Designing a nanobody against a Cyclobacteriaceae response regulator

An asparagine in the loop just beyond a helix is the most distinctive residue of this site, a polar side chain set between two leucines. It belongs to a response regulator from Cyclobacteriaceae, and the sequence used here may be a single domain of that protein. Every structure and every effect on binding below was a computational call, based on how a model judged the interface, and none was measured.

The target sequence was: MLAFDSIVLIDDDPINNLINKRLLNRLNLCNEIAEFLEAENALKEIKRLDSDKRLLIFLDINMPIMNGWDFLKKYEQICSHRDDIILMLSSSIDYQDRKKSRMFKPVKGFIEKPLTNQKLFEILPEYVKNE

The starting binder, a nanobody of 121 residues, was: QVQLVESGGGLVQAGGSLRLSCAASGYTSSIALAGWFRQAPGKEREGVAAMNIDDGYILYADSVKGRFTISRDKGKNTVYLQMDSLKPEDTATYYCAALIRVSRRSRRFQWGQGTQVTVSS

Modelled complex:
């Protein structure tokens, strides 16, 4: 299985985006990591991309105006043709949120913040499989 | 195409040491990340250590920090895992893995066949 063409970080805290970008760059997973502070701007950019460009999306739940759940609803409406992987980021373990996230087909994981090397090592084999 | 072959596994007593080797062949200039994963019976495969081939950055799982050391011999296209102070819980099949550049943007993982490490109490 091919890995990803780009990584997309969606978090209203620019410090979180910077930290996560540096962590992901150290794994050398792809050449491009895009950061968005607003879910709506991320959605507009993803909509413009070629559908054969595969994205790994890290999506924060709690954001102003358009939160992570709002993003997912819109993503299903306008990006359903895409073959992206979405990983939800949450500041706390919440069973109801974890259960809710599984209702969205592109969501393949639910990760408690902060994102760490160990958490990435735990999820990597699940999302990057040998063909 | 890249091929990965692990060696160096075996049986060792707790507190002992082993050194695993992962020899890469084929189009090895395409390797972006190389590392080690392990899988114990009945458990999910987990990351152990990795090296970014471009800049030499090294990453370890918390459970092995201070005990395991990843290194490489650039001339032999070989990545090593030195495992010291081994514990019974380190018993697993250890897999070498490499992230391979398949295009300017796309990468995929290539896995070795695995080598068994068994640590007796």
């Amino acid at each position: 299985m091919l890995a990803f063409d780009s990584i997309v970080l969606i978090d209203d805290d620019p410090i979180n985006n910077l930290i996560n970008k540096r962590l992901l760059n150290r794994l050398n997973l792809c050449n491009e990591i895009a950061e968005f502070l607003e879910a709506e701007n991320a959605l507009k950019e993803i909509k413009r991309l070629d559908s054969d460009k595969r994205l790994l999306i890290f999506l924060d739940i709690n954001m102003p105006i358009m939160n992570g759940w709002d993003f997912l609803k819109k993503y299903e409406q306008i990006c359903s043709h895409r073959d992206d992987i979405i990983l939800m980021l949450s500041s706390s373990i919440d069973y109801q949120d974890r259960k809710k996230s599984r209702m969205f087909k592109p969501v393949k994981g639910f990760i408690e913040k902060p994102l760490t090397n160990q958490k990435l090592f735990e999820i990597l084999p699940e999302y990057v499989k040998n063909e | 195409q890249v091929q990965l072959v692990e060696s160096g596994g075996g049986l060792v007593q707790a507190g002992g040491s082993l050194r695993l080797s992962c020899a890469a062949s084929g189009y090895t200039s395409s390797i972006a990340l190389a590392g080690w994963f392990r899988q114990a019976p009945g458990k999910e495969r987990e990351g152990v250590a990795a090296m970014n081939i471009d800049d030499g950055y090294i990453l370890y799982a918390d459970s092995v920090k201070g005990r395991f050391t990843i290194s490489r011999d650039k001339g032999k296209n070989t990545v090593y895992l030195q495992m010291d102070s081994l514990k019974p819980e380190d018993t697993a099949t250890y897999y070498c893995a490499a992230l391979i550049r398949v295009s300017r943007r796309s990468r995929r993982f290539q896995w070795g066949q695995g080598t068994q490490v068994t640590v007796s109490s």

Numbering runs sequentially along each chain, with no antibody scheme. The asparagine is target N28, and in the starting model the binder met it with A32, N52, D54 and R107. Nearby, target L27 and F121 offered a hydrophobic surface, while CDR3 lay along the target's N-terminus. Each design was made from the best one so far, the template, and compared with it. Mutations are always in the binder, and the partners named for them are the target's.

The first design combined L33S, A50F and L59M. In CDR1, L33 had rested on target L27; in CDR2, A50 had touched F121, and L59 had lain against L27, N117 and F121. Introducing the three was predicted to lower binding. S33 made a hydrogen bond to the L27 backbone, F50 reached both L27 and F121, and M59 kept the leucine's partners, while binder R107 lost a hydrogen bond to N28. Serine may have been a poor exchange for leucine on this greasy patch, or the phenylalanine may have crowded it.

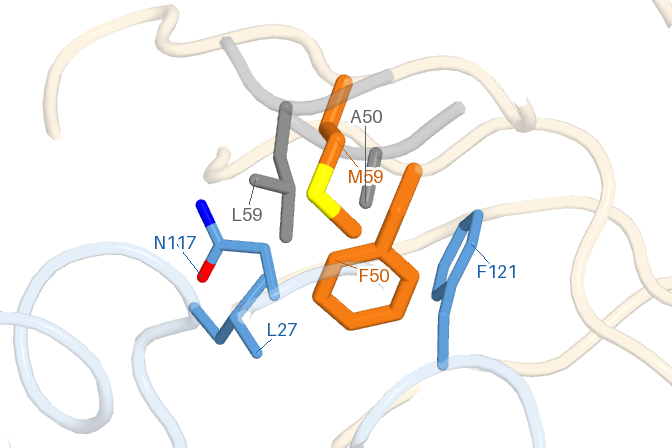
Binder L59M and A50F beside target L27, N117 and F121, with old side chains gray, new ones orange and target residues blue. Here and below, any dashes link polar atoms that lie close in one sampled model; the discussion ignores those that don't recur across predictions.

The second design carried N52Q, L59V and R108M. N52 in CDR2 had hydrogen bonded to target N28 and the R26 backbone, L59 had covered L27, N117 and F121, and R108 in CDR3 had leaned on L2. In terms of predicted binding, this design was inferior to the template. The model could not place it with confidence. Glutamine's extra methylene may have spoiled the hydrogen bond geometry, though the other mutations could equally have been responsible.

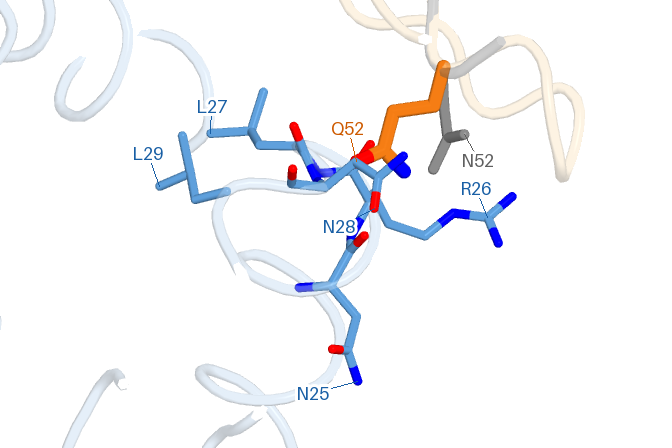
Binder N52Q overlaid on the template's pose, near target N25, R26, L27, N28 and L29.

Next came L33F with the CDR3 mutations V102T and R104P. L33 had sat on target L27, V102 had grazed L2, and the R104 backbone had hydrogen bonded to N31. Under these mutations, computed affinity moved sharply downward. No reliable pose emerged. A ring at 33 might have been too bulky, and proline might have bent CDR3 away from N31.

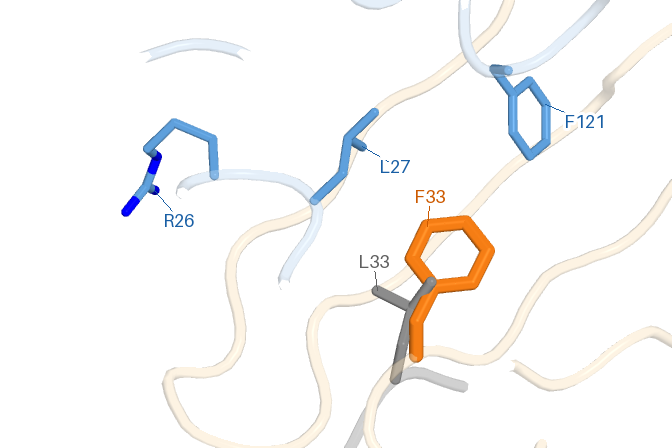
Binder L33F with target R26, L27 and F121.

D54A, made alone, removed a CDR2 carboxylate that had hydrogen bonded to target N28. Predicted affinity decreased relative to the template, and the binder no longer settled into a convincing position. Alanine cannot accept a side-chain hydrogen bond from the asparagine's amide, so that bond probably helped to locate CDR2.

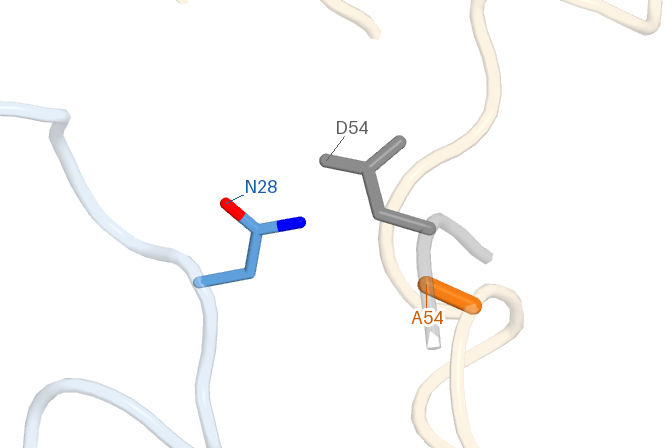
Binder D54A and target N28.

The fifth design paired R107A with R108M. R107 had been heavily engaged, hydrogen bonding to target N28 and N31, pairing backbones with A3, and lying across L29 and C30; R108 had touched L2. The pair was expected to leave binding about intact, and the template was kept. A107 only brushed the target, M108 lay against E131, and binder R104 and S106 lost their hydrogen bonds. Binder R101, however, gained one to N28, and binder E44 no longer sat close to the like charge of E126. These shifts may have offset the losses.

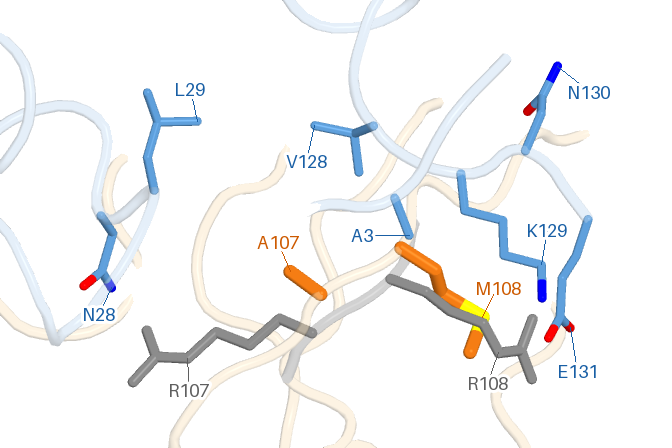
Binder R107A and R108M among target A3, N28, L29, V128, K129, N130 and E131.

S106L changed a single CDR3 serine that had hydrogen bonded to target D5. For predicted binding, this made the binder superior, and it became the template. L106 spread over A3, F4 and D5, binder R107 formed a backbone hydrogen bond with F4, and binder R108 gained contact with M1 and A3. The larger side chain seemed to seat the loop more fully along the N-terminus, outweighing the lost serine bond.

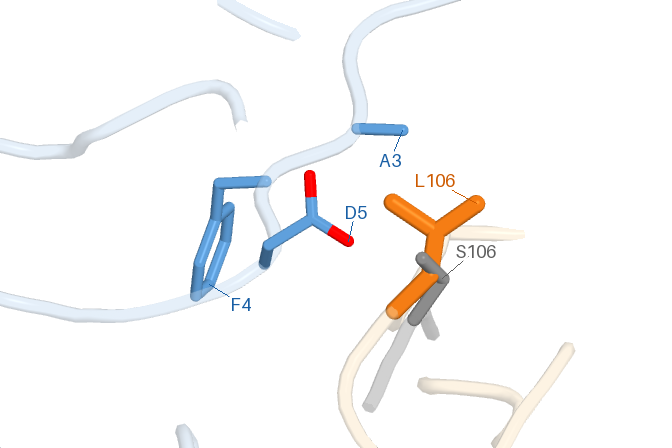
Binder S106L beside target A3, F4 and D5.

The seventh design combined Y57W and L106K. Y57 in CDR2 had rested on target R26 and hydrogen bonded to N117, while L106 had covered A3, F4 and D5. With these mutations, modelled affinity moved upward, and both were carried forward. W57 lay against R26 and N117, and K106 touched M1 and formed a salt bridge with D5. The backbone of framework G47 also gained hydrogen bonds to target Q118 and E122. Lysine plausibly supplied both a long aliphatic stem and a complementary charge, and the indole a broader face, though their contributions could not be separated.

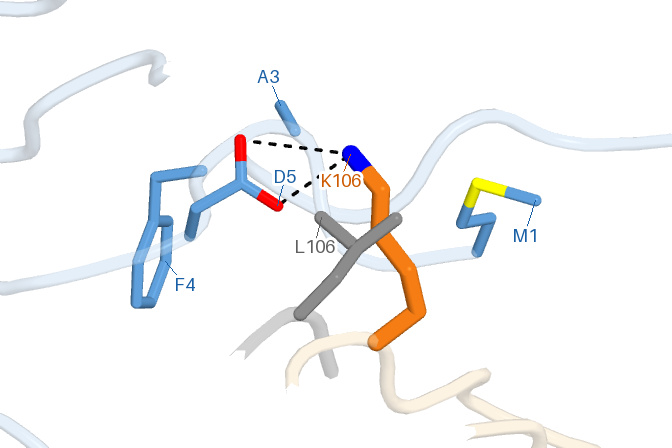
Binder L106K with target M1, A3, F4 and D5.

D55T, L99I and R105T followed. D55 in CDR2 had only skimmed target R26; in CDR3, L99 had contacted L2 and L29, and R105 had leaned on D5. Predicted affinity increased greatly over the template, and this design replaced it. T55 had no stable partner, I99 retained only L2, and T105 scarcely reached D5, although binder W57 now extended to L27. The contacts did not explain so large a gain. All three new residues are beta-branched and may have steadied the loops, but that is conjecture.

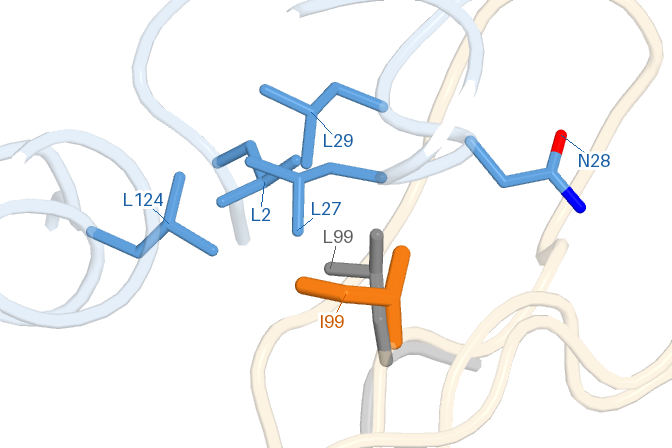
Binder L99I near target L2, L27, N28, L29 and L124.

The ninth design brought together A32V, L33F and K106P. A32 in CDR1 had touched target N28 and hydrogen bonded to it through the backbone, L33 now lay on both L27 and F121, and K106 had held M1 and D5. Introducing them was predicted to lower binding substantially. V32 kept the alanine's contacts and F33 added R26, but P106 gave up the salt bridge. Binder N52 also lost its hydrogen bond to N28, and W57 its contact with L27. Extra bulk in CDR1 may have displaced CDR2, compounding the loss at D5.

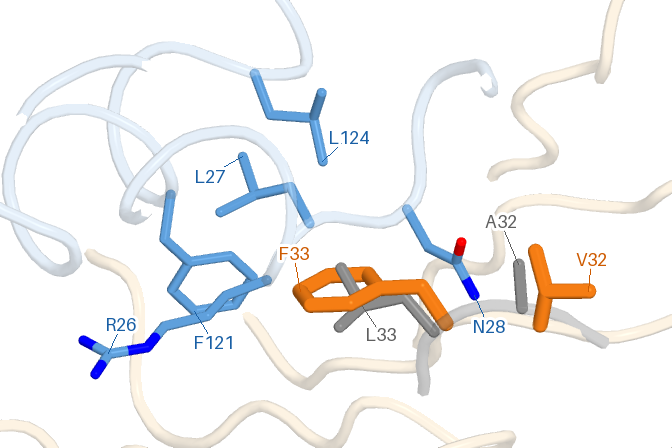
Binder L33F and A32V with target R26, L27, N28, F121 and L124.

Another design joined L33F to W57Y and T105N. L33 had bridged target L27 and F121, W57 had spanned R26, L27 and N117, and T105 had been marginal at D5. As a predicted binder, it was far inferior to the template. F33 kept only L27, Y57 touched and hydrogen bonded to R26 alone, and N105 remained peripheral. Framework F37 lost target F121, and G47 lost both its hydrogen bonds, suggesting that the binder had eased away from the helix bearing F121.

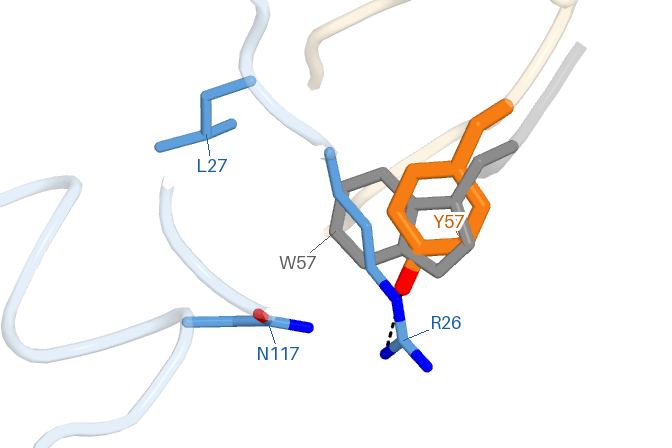
Binder W57Y against target R26, L27 and N117.

W57Y was then combined with R104S. The tryptophan had covered target R26, L27 and N117, and R104 had bonded to N31 through its backbone. Under this pair, computed affinity moved downward. S104 preserved the backbone bond, and Y57 touched R26 and hydrogen bonded to N117 but fell short of L27. Binder I99 and R107 also lost L2. The smaller ring was a plausible cause, although serine may have loosened CDR3.

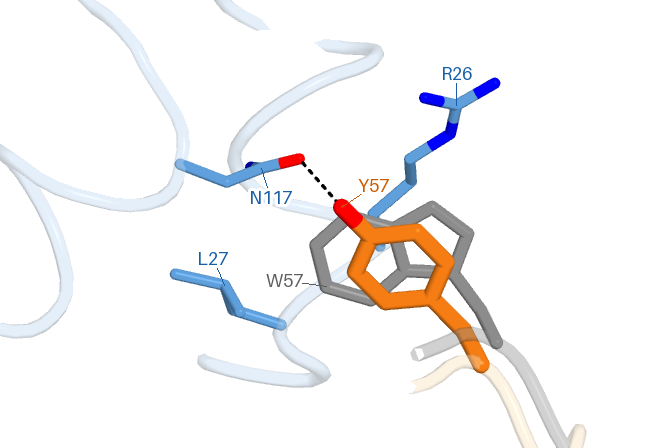
Binder W57Y and the neighboring target residues R26, L27 and N117.

The twelfth design carried L33F, R108I and F109L. L33 had contacted target L27 and F121; in CDR3, R108 had lain on M1 and formed a salt bridge with E131, and F109 had covered L124, P125 and V128. Predicted affinity fell far below the template's. F33 again added R26, and binder N52 again lost its hydrogen bond to N28. I108 touched M1 and L2 without the salt bridge, while L109 gained a backbone bond to L2 but kept only P125 of its former partners. Any of these losses could have contributed.

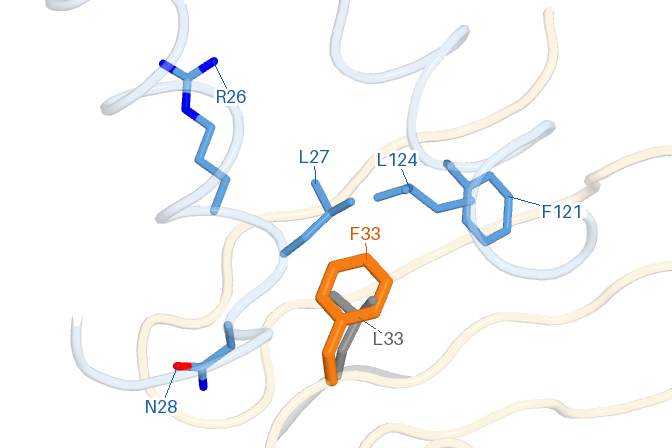
Binder L33F amid target R26, L27, N28, F121 and L124.

L33Y and N52G altered the leucine on target L27 and F121 and the asparagine bonded to N28 and the R26 backbone. Together they were expected to weaken binding severely. The model found no trustworthy arrangement for the complex. Glycine removed the hydrogen-bonding amide, and tyrosine brought bulk and a hydroxyl to a hydrophobic patch, so either could have been at fault.

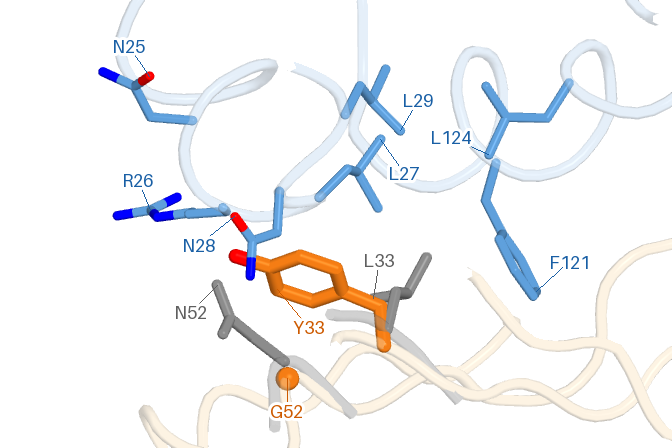
Binder L33Y and N52G overlaid on the template's pose, with target N25, R26, L27, N28, L29, F121 and L124.

I99M and K106R were both conservative CDR3 mutations. I99 had touched target L2, and K106 had contacted M1 and paired with D5. In predicted binding, this design was much inferior to the template. Its placement was uncertain, leaving no contacts to explain the result. Arginine kept the positive charge, so charge at 106 apparently did not suffice; its shape, or methionine's flexibility, may have mattered.

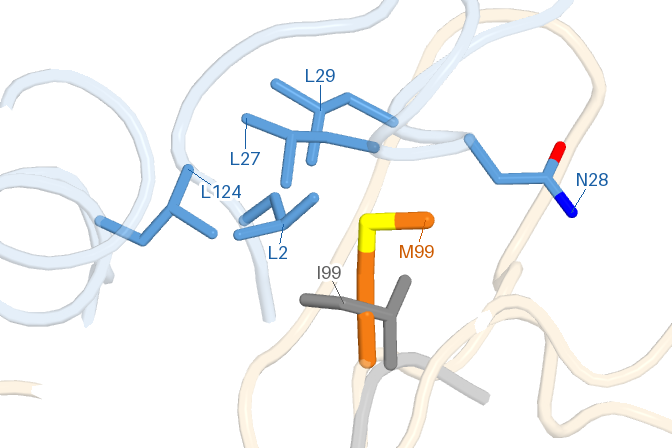
Binder I99M overlaid on the template's pose, near target L2, L27, N28, L29 and L124.

R108S, on its own, shortened the side chain that had lain on target M1 and paired with E131. Modelled affinity dropped steeply. S108 touched A3 and the binder shifted, with its A32 leaving N28, its L33 moving from L27 to L120, and its N52 bonding to N117. The long side chain probably helped anchor CDR3. Since methionine had been tolerated here alongside R107A in the starting binder, reach may have mattered as well as charge.

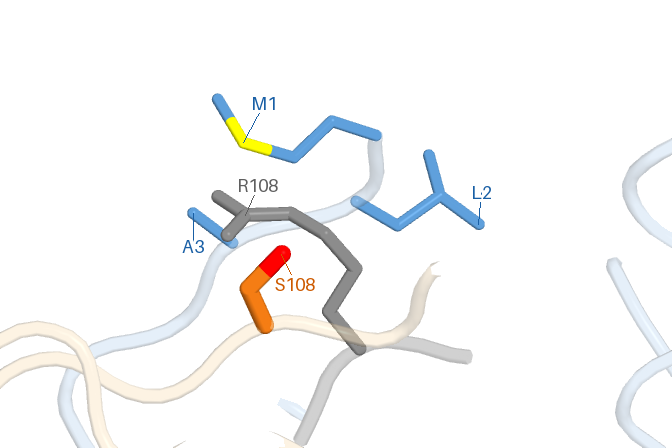
Binder R108S with target M1, L2 and A3, the template superposed on the variant's pose.

A32P and D54H changed two partners of target N28, one that had bonded to it through the backbone and one through a carboxylate. Predicted affinity decreased greatly against the template. The binder shifted, neither new residue held a lasting contact, and binder L33 lost F121. Proline lacks a backbone NH and histidine is a poor mimic of aspartate, so the pair probably dismantled the polar network around N28.

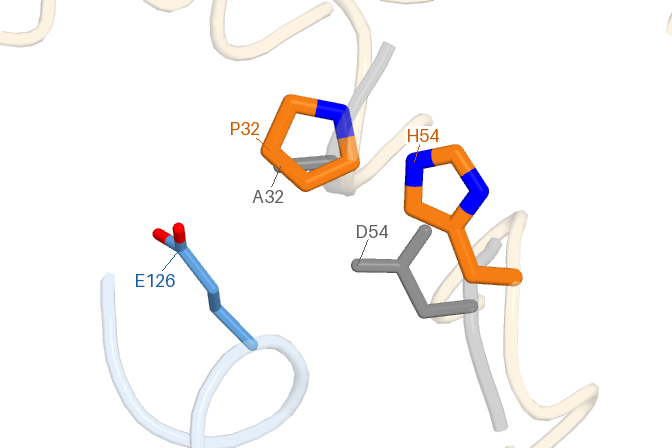
Binder A32P and D54H with target E126, the template superposed on the variant's pose.

The best design overall was the eighth, which differed from the start by D55T, Y57W, L99I, R105T and S106K. It was predicted to bind far better than the starting nanobody, with a confidently modelled interface.

Its sequence was: QVQLVESGGGLVQAGGSLRLSCAASGYTSSIALAGWFRQAPGKEREGVAAMNIDTGWILYADSVKGRFTISRDKGKNTVYLQMDSLKPEDTATYYCAAIIRVSRTKRRFQWGQGTQVTVSS

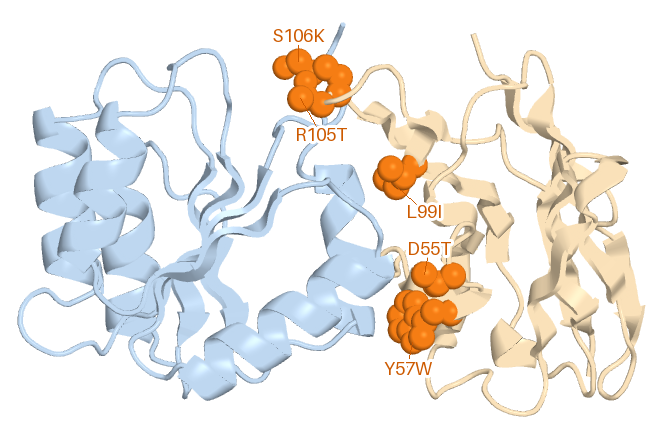
The final complex, with the target pale blue, the binder pale orange and the side chains that differ from the start as orange spheres.

For this target, the predictions favored surrounding N28 with hydrogen bonds from the binder's A32 backbone, N52 and D54. Binder R107 joined them, though it could be replaced in one early design. Over target L27 and F121 they favored leucines at binder 33 and 59 and alanine at 50, with framework F37 also on F121 and a broad tryptophan at 57 spanning R26, L27 and N117. In CDR3 they favored isoleucine at 99 against target L2, lysine at 106 facing D5, arginine at 108 between M1 and E131, and phenylalanine at 109 over L124, P125 and V128. The threonines at 55 and 105 came with a large predicted gain but made little contact.

The clearest things to avoid were alanine at binder 54 and serine at 108, each unfavorable on its own. Every design with an aromatic ring at 33, a replacement for N52 or a new proline in these loops also had weaker predicted binding, though those mutations were never tested alone.